The target was a bacterial universal stress protein.

Target sequence: MFRKLLVPVDFTEKNEAALGSAVEIASGSEGAQVTLLHVIETIEHIEFEEMGDFYRGLEARAAAKLFQMEEKLKKAGVPTRHEVVYGKRAEAIVRYAEEHETDLMILSSHKVDRDHPALGWGTISYRIAIVARCPVLLVK

Starting binder, an 87-residue minibinder: MKTAEEFVREFERLLSEAVENPNAGEARLKLILDGGQIDVIIGVEDGELKVKEDFDVPDTPEVRRLVKRLAKLAARAKEELRRRRRR

A model of the two together, with the target as the first chain:
């Protein structure tokens, strides 16, 4: 059923819940692969090339962390790869999912206050879930 | 150990020196941050100001503000050297 799983990561502890769910789902799905996606946000109003050294440094740190995460999932028996992209985070994630025909996107999300549910709807994970064209799993 | 503000001041000073004395050779700076470091080499190659940066830093708003400041200073110095060469 699900074969192309997308897990956006920002290297915080919040990613652990989404990664755990990704392993469970991938282990139950023959031929599933996980893509770990990290977005480096571009700096507005400055030419990309002027910030090249900075972006290269950020990319190198992200690659090291992504490699460690990738190795952990592979040891759990899950085929895994990673990608680093640039842009605005929510838009870049949605665009990546569409362009690469993602079957399921797995996002970590905060728990919504049951007494004030509207307060949580502006968060990046909920915004992505609303506009994404593929199934989205929000892990709370 | 330099603070980020001392680093920026020294960076600006070395940029000015490179513009004033293009043949003086390379200058180097290092800033050690919580969680990383920035290494910078400033010099003039073929009449152009070159700023080579090696960033090993976390992606935080504070670091981004610092990096923007460095980029603006470098851009100003590059423009100034170009003006002097045209005149």
């Amino acid at each position: 059923m699900f074969r192309k799983l997308l897990v956006p990561v920002d290297f915080t502890e919040k990613n652990e819940a989404a990664l755990g769910s990704a392993v469970e789902i991938a282990s139950g799905s023959e031929g599933a692969q996980v893509t770990l996606l990290h977005v480096i946000e571009t700096i507005e109003h400055i030419e990309f090339e002027e910030m090249g050294d900075f972006y290269r440094g950020l990319e190198a740190r992200a690659a090291a962390k992504l490699f460690q995460m990738e190795e952990k999932l592979k040891k759990a028996g899950v085929p895994t790869r990673h990608e680093v992209v640039y842009g605005k985070r929510a838009e870049a994630i949605v665009r990546y999912a569409e362009e690469h025909e993602t079957d399921l996107m797995i996002l970590s999300s905060h728990k919504v206050d049951r007494d004030h549910p509207a307060l949580g709807w502006g968060t990046i994970s909920y915004r992505i879930a609303i506009v994404a064209r593929c199934p989205v799993l929000l892990v709370k | 150990m330099k603070t980020a503000e001392e680093f920026v001041r020294e960076f600006e000073r070395l940029l000015s020196e490179a513009v004033e004395n293009p043949n003086a050779g390379e200058a180097r700076l290092k800033l050690i941050l919580d969680g990383g470091q920035i290494d910078v080499i400033i010099g003039v190659e073929d009449g152009e100001l070159k700023v080579k940066e090696d960033f090993d830093v976390p992606d935080t708003p504070e670091v981004r503000r610092l990096v923007k400041r460095l980029a603006k200073l470098a851009a100003r110095a590059k423009e100034e050297l170009r003006r002097r060469r045209r005149r």

All structures and binding changes described here were predicted by computation, not observed in experiments.

The first round, F55→I/D56→W, sharply weakened predicted binding relative to the starting design. On the binder's third strand, F55 had rested against target D53 and F54, while D56 held target R61 through a salt bridge and a backbone hydrogen bond. The swaps removed an aromatic ring and a complementary charge together, and the variant could not be placed reliably on the target.

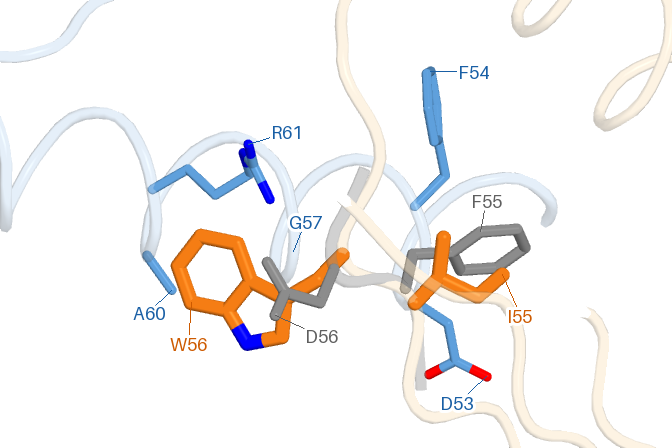
F55→I/D56→W overlaid on the parent's pose near target D53, F54 and R61, with old side chains in gray, new ones in orange and target residues in blue. Throughout, dashed lines are the polar contacts of just the one model drawn; the description keeps to bonds found in a majority of the models.

The E53→G/D59→V variant lost much of its predicted affinity. Binder E53, also on the third strand, had made a backbone hydrogen bond to target D53, at the price of bringing two negative charges close. D59, in the following loop, had leaned on target L58. With no dependable model of the complex, the two swaps could not be told apart.

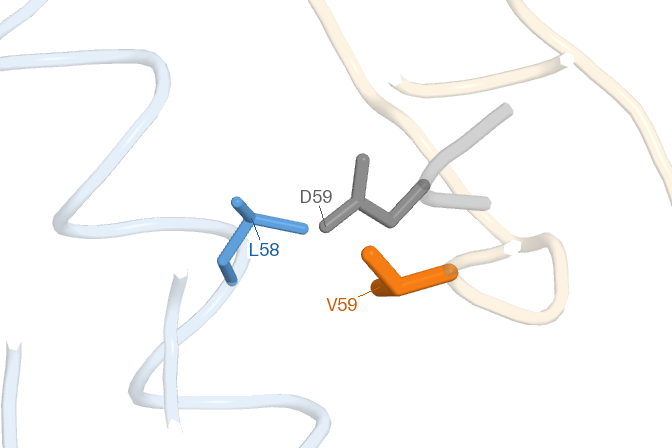
D59→V beside target L58.

F55→N/P58→E was strongly unfavorable for modelled binding. The binder's new loop glutamate formed salt bridges with target R61 and K65, where proline had only grazed R61. But N55 merely brushed target F54 and G57. The added charge pairs apparently could not make up for losing the ring's packing, the proline's stiffness, or both.

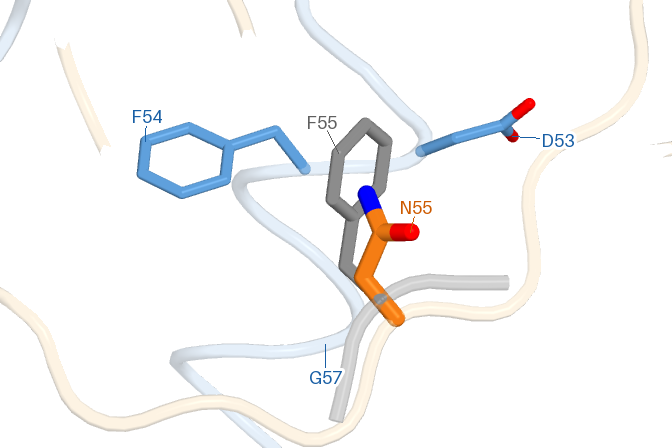
F55→N with target D53, F54 and G57.

Compared with the parent sequence, still the starting design, G35→R/R64→K showed a large predicted loss of affinity and no credible bound arrangement. The backbone of binder loop residue G35 had hydrogen-bonded to target R61, so an arginine there may have crowded and repelled its partner. R64, on the second helix, had lain against target F54 and hydrogen-bonded to the backbone of target E41. Lysine kept the charge but lacked the flat guanidinium group suited to that double job.

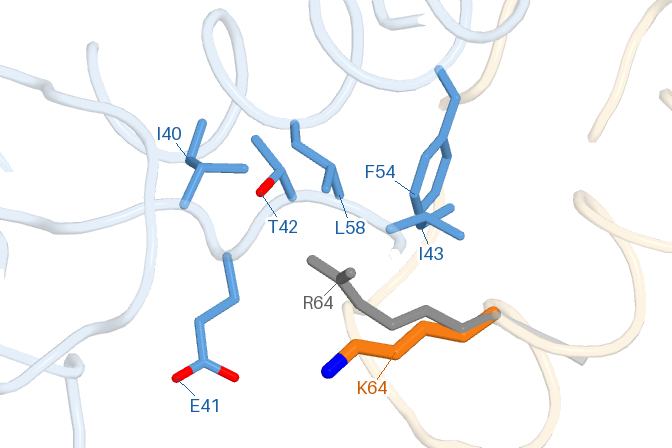
R64→K superimposed on the parent's pose, near target E41, I43 and F54.

For D56→P/K68→F, the prediction was much weaker binding, with the binder's position left uncertain. Proline removed the acid that paired with target R61 and was a poor match for a strand. On the second helix, K68 had lain along target I43. A ring might have suited that hydrophobic neighbor, but any such effect could not be separated from the proline's.

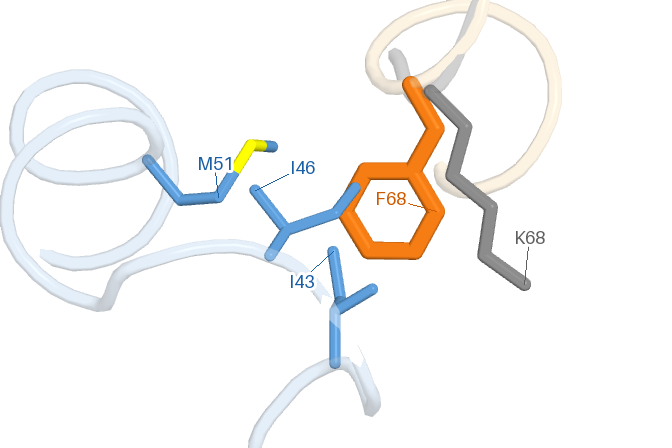
K68→F laid onto the parent's pose beside target I43, I46 and M51.

G36→R/P58→G made a far worse predicted binder than the parent sequence, and gave no trustworthy complex. Binder G36, on the second strand, and P58 had each made only glancing contact with target R61, so lost contacts explained little. A positive charge near R61 and a floppier loop were both plausible causes.

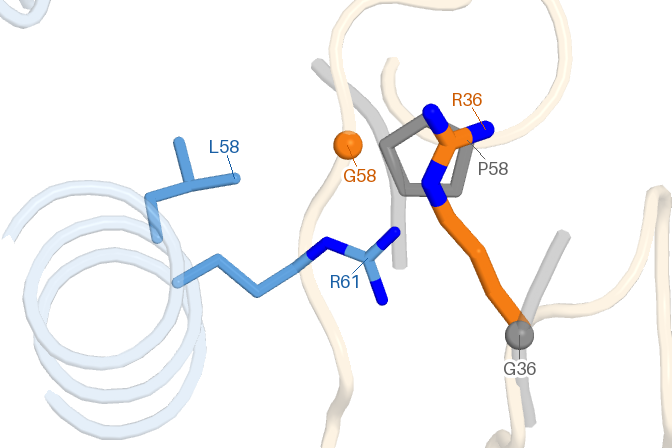
G36→R/P58→G overlaid on the parent's pose with target L58 and R61.

With E53→Y/V57→I, predicted binding deteriorated. Binder Y53 kept the backbone hydrogen bond and packing with target D53 and removed the charge repulsion. In the loop, however, V57 had hydrogen-bonded to target R61 through its backbone, whereas I57 only skimmed L58 and R61. Even one extra carbon may have shifted the loop enough to lose that bond.

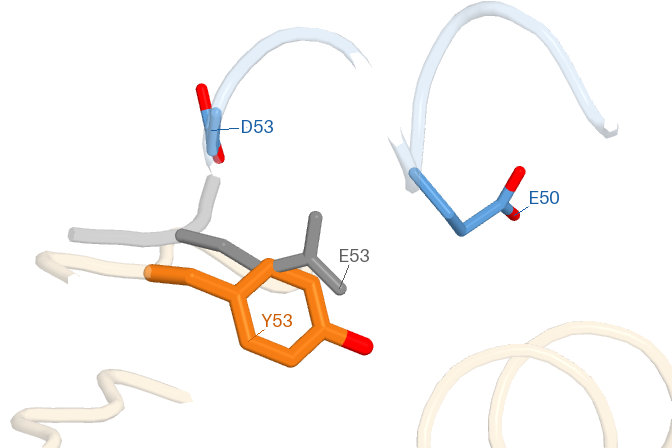
E53→Y near target E50 and D53.

The R64→G/V67→S variant suffered a large drop in computed affinity and found no well-defined place on the target. Binder V67 had sat against target M51 and F54, about one helical turn from R64. The pair stripped away the arginine's contacts, put a hydroxyl against a hydrophobic patch, and probably weakened the helix as well.

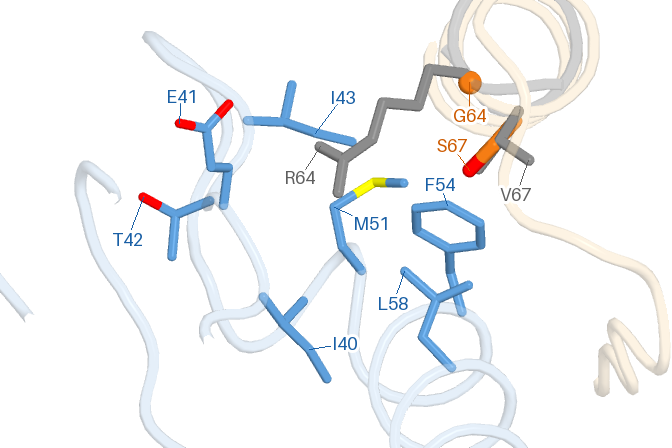
R64→G/V67→S superimposed on the parent's pose, near target E41, I43, M51 and F54.

F55→Y/R64→P was highly unfavorable in the prediction, which offered no convincing binding mode. Tyrosine added only a hydroxyl to the binder ring facing target D53 and F54. Proline was the more suspect change, since it removed the arginine's hold on target E41 and F54 and could have distorted the helix.

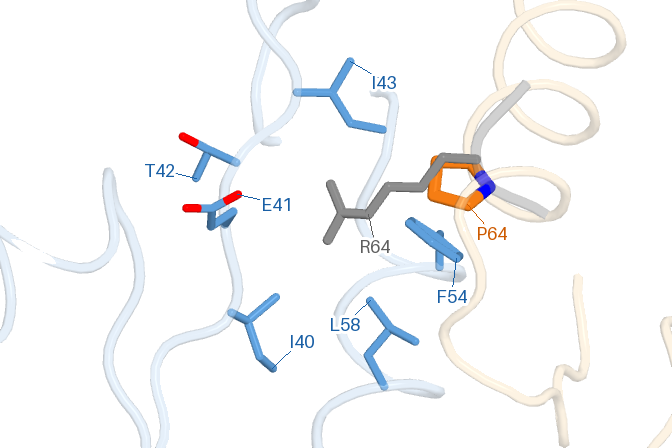
R64→P laid onto the parent's pose near target E41, I43 and F54.

Against the parent sequence, F55→Y/A75→R showed a predicted gain in affinity, and it became the new parent. Y55 packed on target D53 and F54 just as phenylalanine had, which strengthened the case against proline in the previous round. Farther along the binder's second helix, A75 had made no lasting contact, but R75 reached target E50 and formed a salt bridge. That bridge was the likeliest source of the gain, although the arginine was not tested alone.

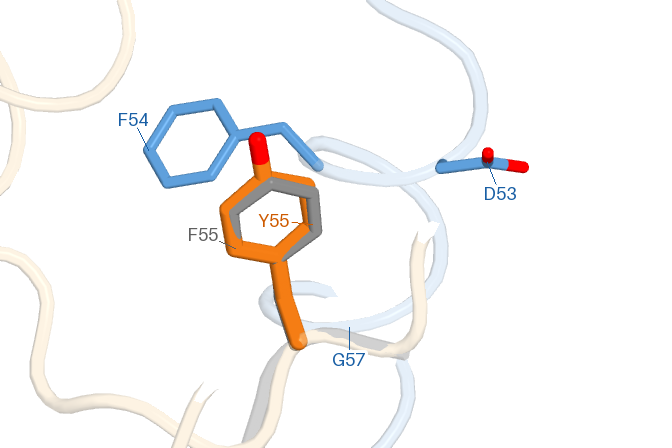
F55→Y with target D53, F54 and G57.

The call for V57→Q/R75→E was greatly weakened binding in the model, with no reliable placement. Glutamate put a negative charge where the binder had just paired with target E50. Glutamine, meanwhile, replaced the compact valine whose backbone had engaged target R61. Either could have done the damage.

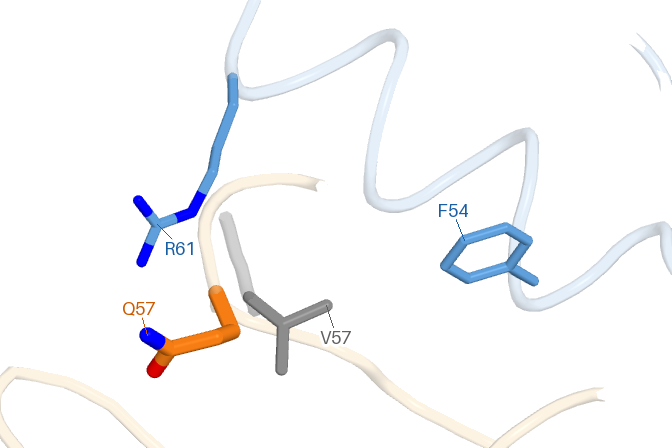
V57→Q overlaid on the parent's pose beside target F54 and R61.

V57→E/D59→V was predicted to be a much poorer binder than the parent sequence, and its docking was unresolved. An acid near target R61 and a valine near target L58 looked like sensible chemistry. But binder V57 had bonded through its backbone, and aspartates often stabilize turns, so the loop's shape may have mattered more than matching side chains to their neighbors.

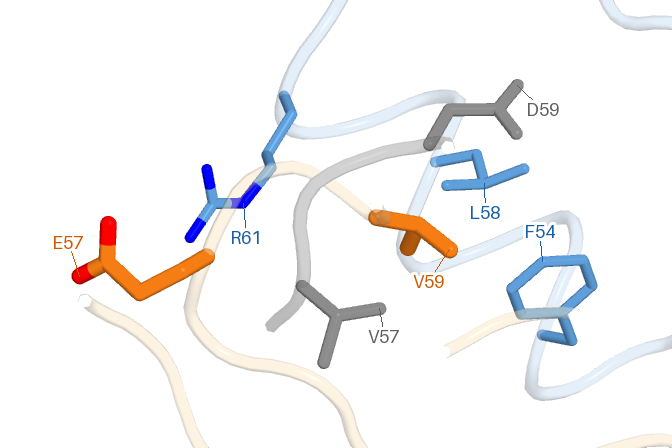
V57→E/D59→V superimposed on the parent's pose with target F54, L58 and R61.

With Y55→W/D56→A, predicted binding held roughly steady, and the parent sequence was retained. Binder W55 preserved the packing on target D53 and F54. A56 lost both the salt bridge and the backbone hydrogen bond to target R61, while binder P58 settled against R61 and binder V63 against F54. The bridge was therefore dispensable in this setting, perhaps because the new packing compensated.

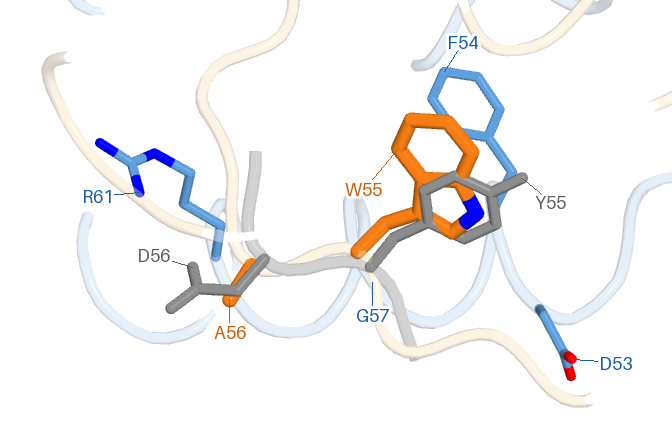
Y55→W/D56→A near target D53, F54, G57 and R61.

The Y55→S/V67→L variant lost a great deal of predicted affinity and could not be docked with confidence. Serine was too small to replace the binder's ring against target D53 and F54. Leucine stayed hydrophobic but may have been too bulky for the space valine had occupied against target M51 and F54.

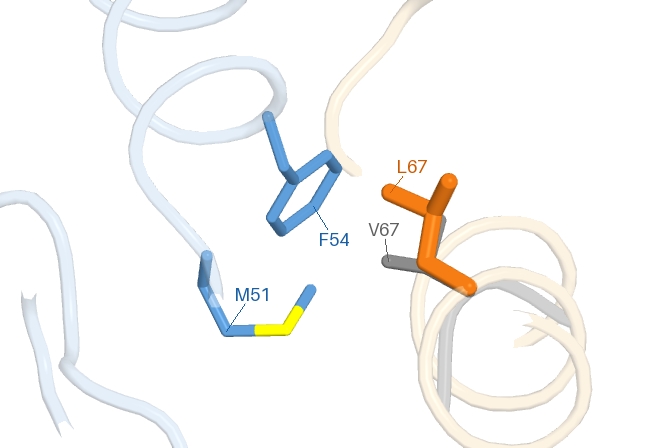
V67→L laid onto the parent's pose beside target M51 and F54.

K52→M/D59→A was very unfavorable for computed binding, leaving the complex ill-defined. Binder K52, on the third strand, had scarcely reached target D53, though its charge may have helped near that acid. Alanine took away the aspartate that had rested on target L58. Like valine before it, it may have failed to support the loop, but the contacts did not settle the cause.

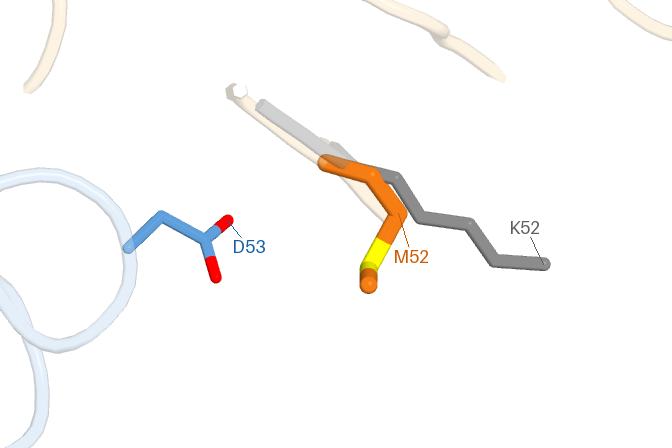
K52→M overlaid on the parent's pose near target D53.

In comparison with the parent sequence, D56→H/K68→I showed essentially no change in predicted affinity and was not carried forward. Binder H56 gave up the aspartate's bonds to target R61, and binder P58 again moved against that arginine. I68 packed on target I46 as well as I43, a natural fit for an aliphatic side chain. That extra packing may have offset the lost salt bridge.

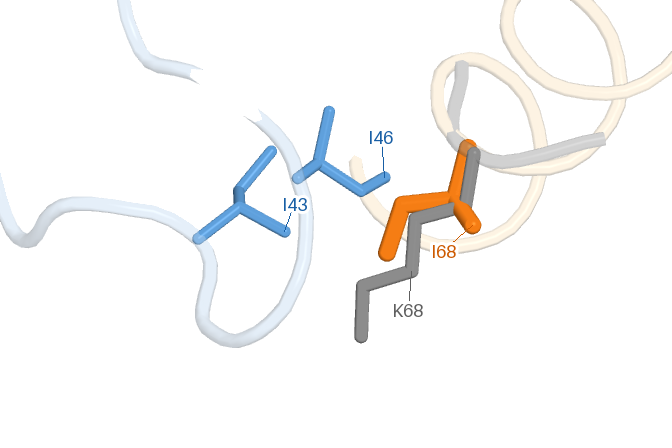
K68→I with target I43 and I46.

For E53→R/V57→Y, the model called binding far weaker and gave no dependable geometry. Arginine at binder position 53 should have turned repulsion from target D53 into attraction, but no such benefit emerged. The accompanying tyrosine was much larger than V57 and may have disturbed the loop's approach to target R61.

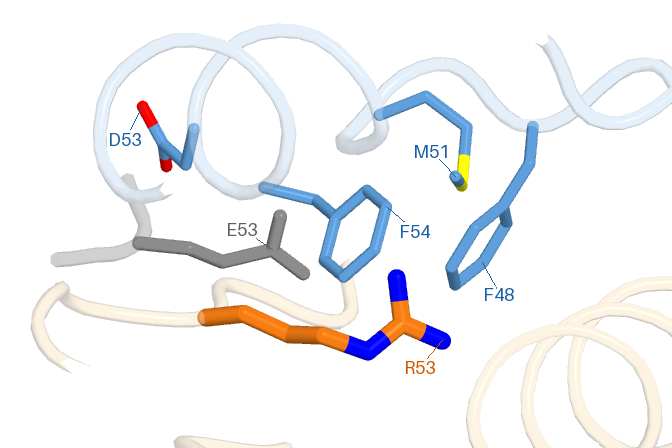
E53→R superimposed on the parent's pose, among target F48, M51, D53 and F54.

V51→S/Y55→L was a far worse predicted binder than the parent sequence. Binder S51 lost valine's marginal contact with target D53, yet L55 still packed on D53 and F54, and binder V57 gained contact with F54. The contacts did not account for so large a loss. Leucine may have been a poor substitute for a flat ring, or serine may have destabilized the third strand.

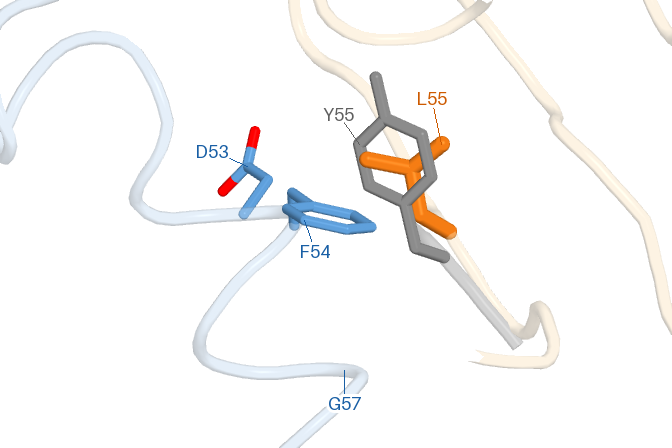
Y55→L with target D53, F54 and G57.

With E53→G/V67→A, predicted binding improved over the parent sequence, and both swaps were kept. Binder G53 retained the backbone hydrogen bond to target D53 without the opposing charge. A67 let go of target M51 but stayed on F54. Elsewhere on that helix, V63 gained packing on target F54, R64 reached target I43, and K68 hydrogen-bonded to the backbone of target E44. Smaller side chains plausibly let the helix seat more closely, though neither swap could be credited alone. The result also suggested that D59→V had been the liability when E53→G first appeared.

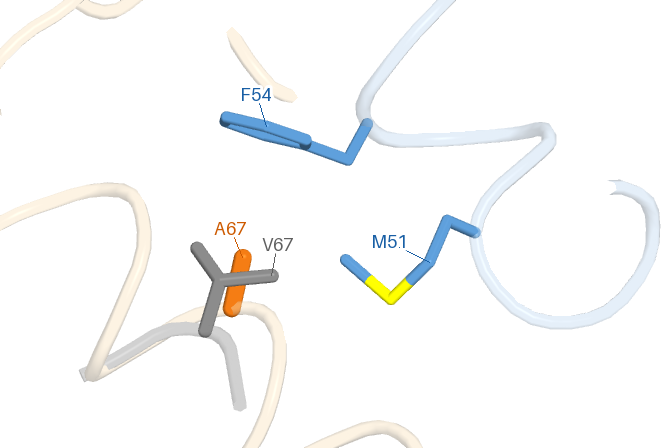
V67→A beside target M51 and F54.

The best design overall carried E53→G/F55→Y/V67→A/A75→R. It was predicted to bind far better than the start, with a confidently modelled interface.

Final binder: MKTAEEFVREFERLLSEAVENPNAGEARLKLILDGGQIDVIIGVEDGELKVKGDYDVPDTPEVRRLAKRLAKLARRAKEELRRRRRR

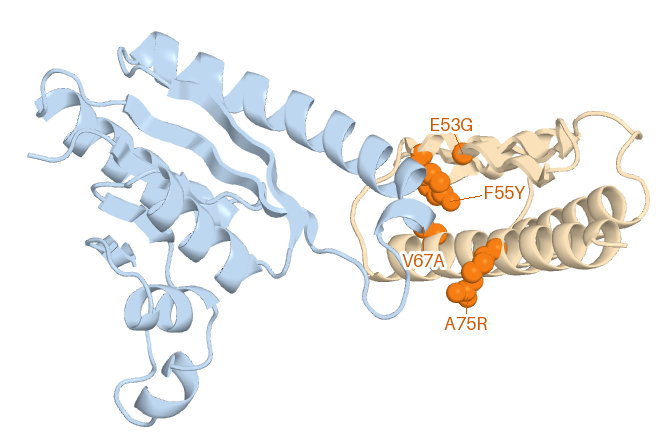
The final complex, with the target in pale blue, the binder in pale orange and the side chains that differ from the start as orange spheres.

The predictions favored a binder that surrounded target F54, using an aromatic ring at binder position 55 together with V63, R64 and a small nonpolar residue at 67. Phenylalanine, tyrosine and tryptophan all appeared compatible at 55, whereas every variant without a ring there fared badly. Alanine or valine suited 67, while serine and leucine appeared only in poor variants. R64 also tied the helix to the backbone of target E41, and no variant lacking it held up. Position 68 could cover target I43 and I46 with lysine or isoleucine, with lysine also able to reach the backbone of E44.

Along the acidic side of the site, the models favored arginine at binder position 75 to pair with target E50, and glycine at 53 to keep the backbone bond to target D53 without repulsion. Target R61 was held largely by the binder's backbone at G35, D56 and V57. The D56 salt bridge could be traded away for alanine or histidine when other packing appeared, but every variant that altered G35, G36, V57, P58 or D59 lost predicted affinity. Since all swaps came in pairs, these preferences remained inferences. They argued for preserving those loop and strand residues, and for avoiding proline at 56 or 64, added positive charge beside target R61, and acids facing target E50 or D53.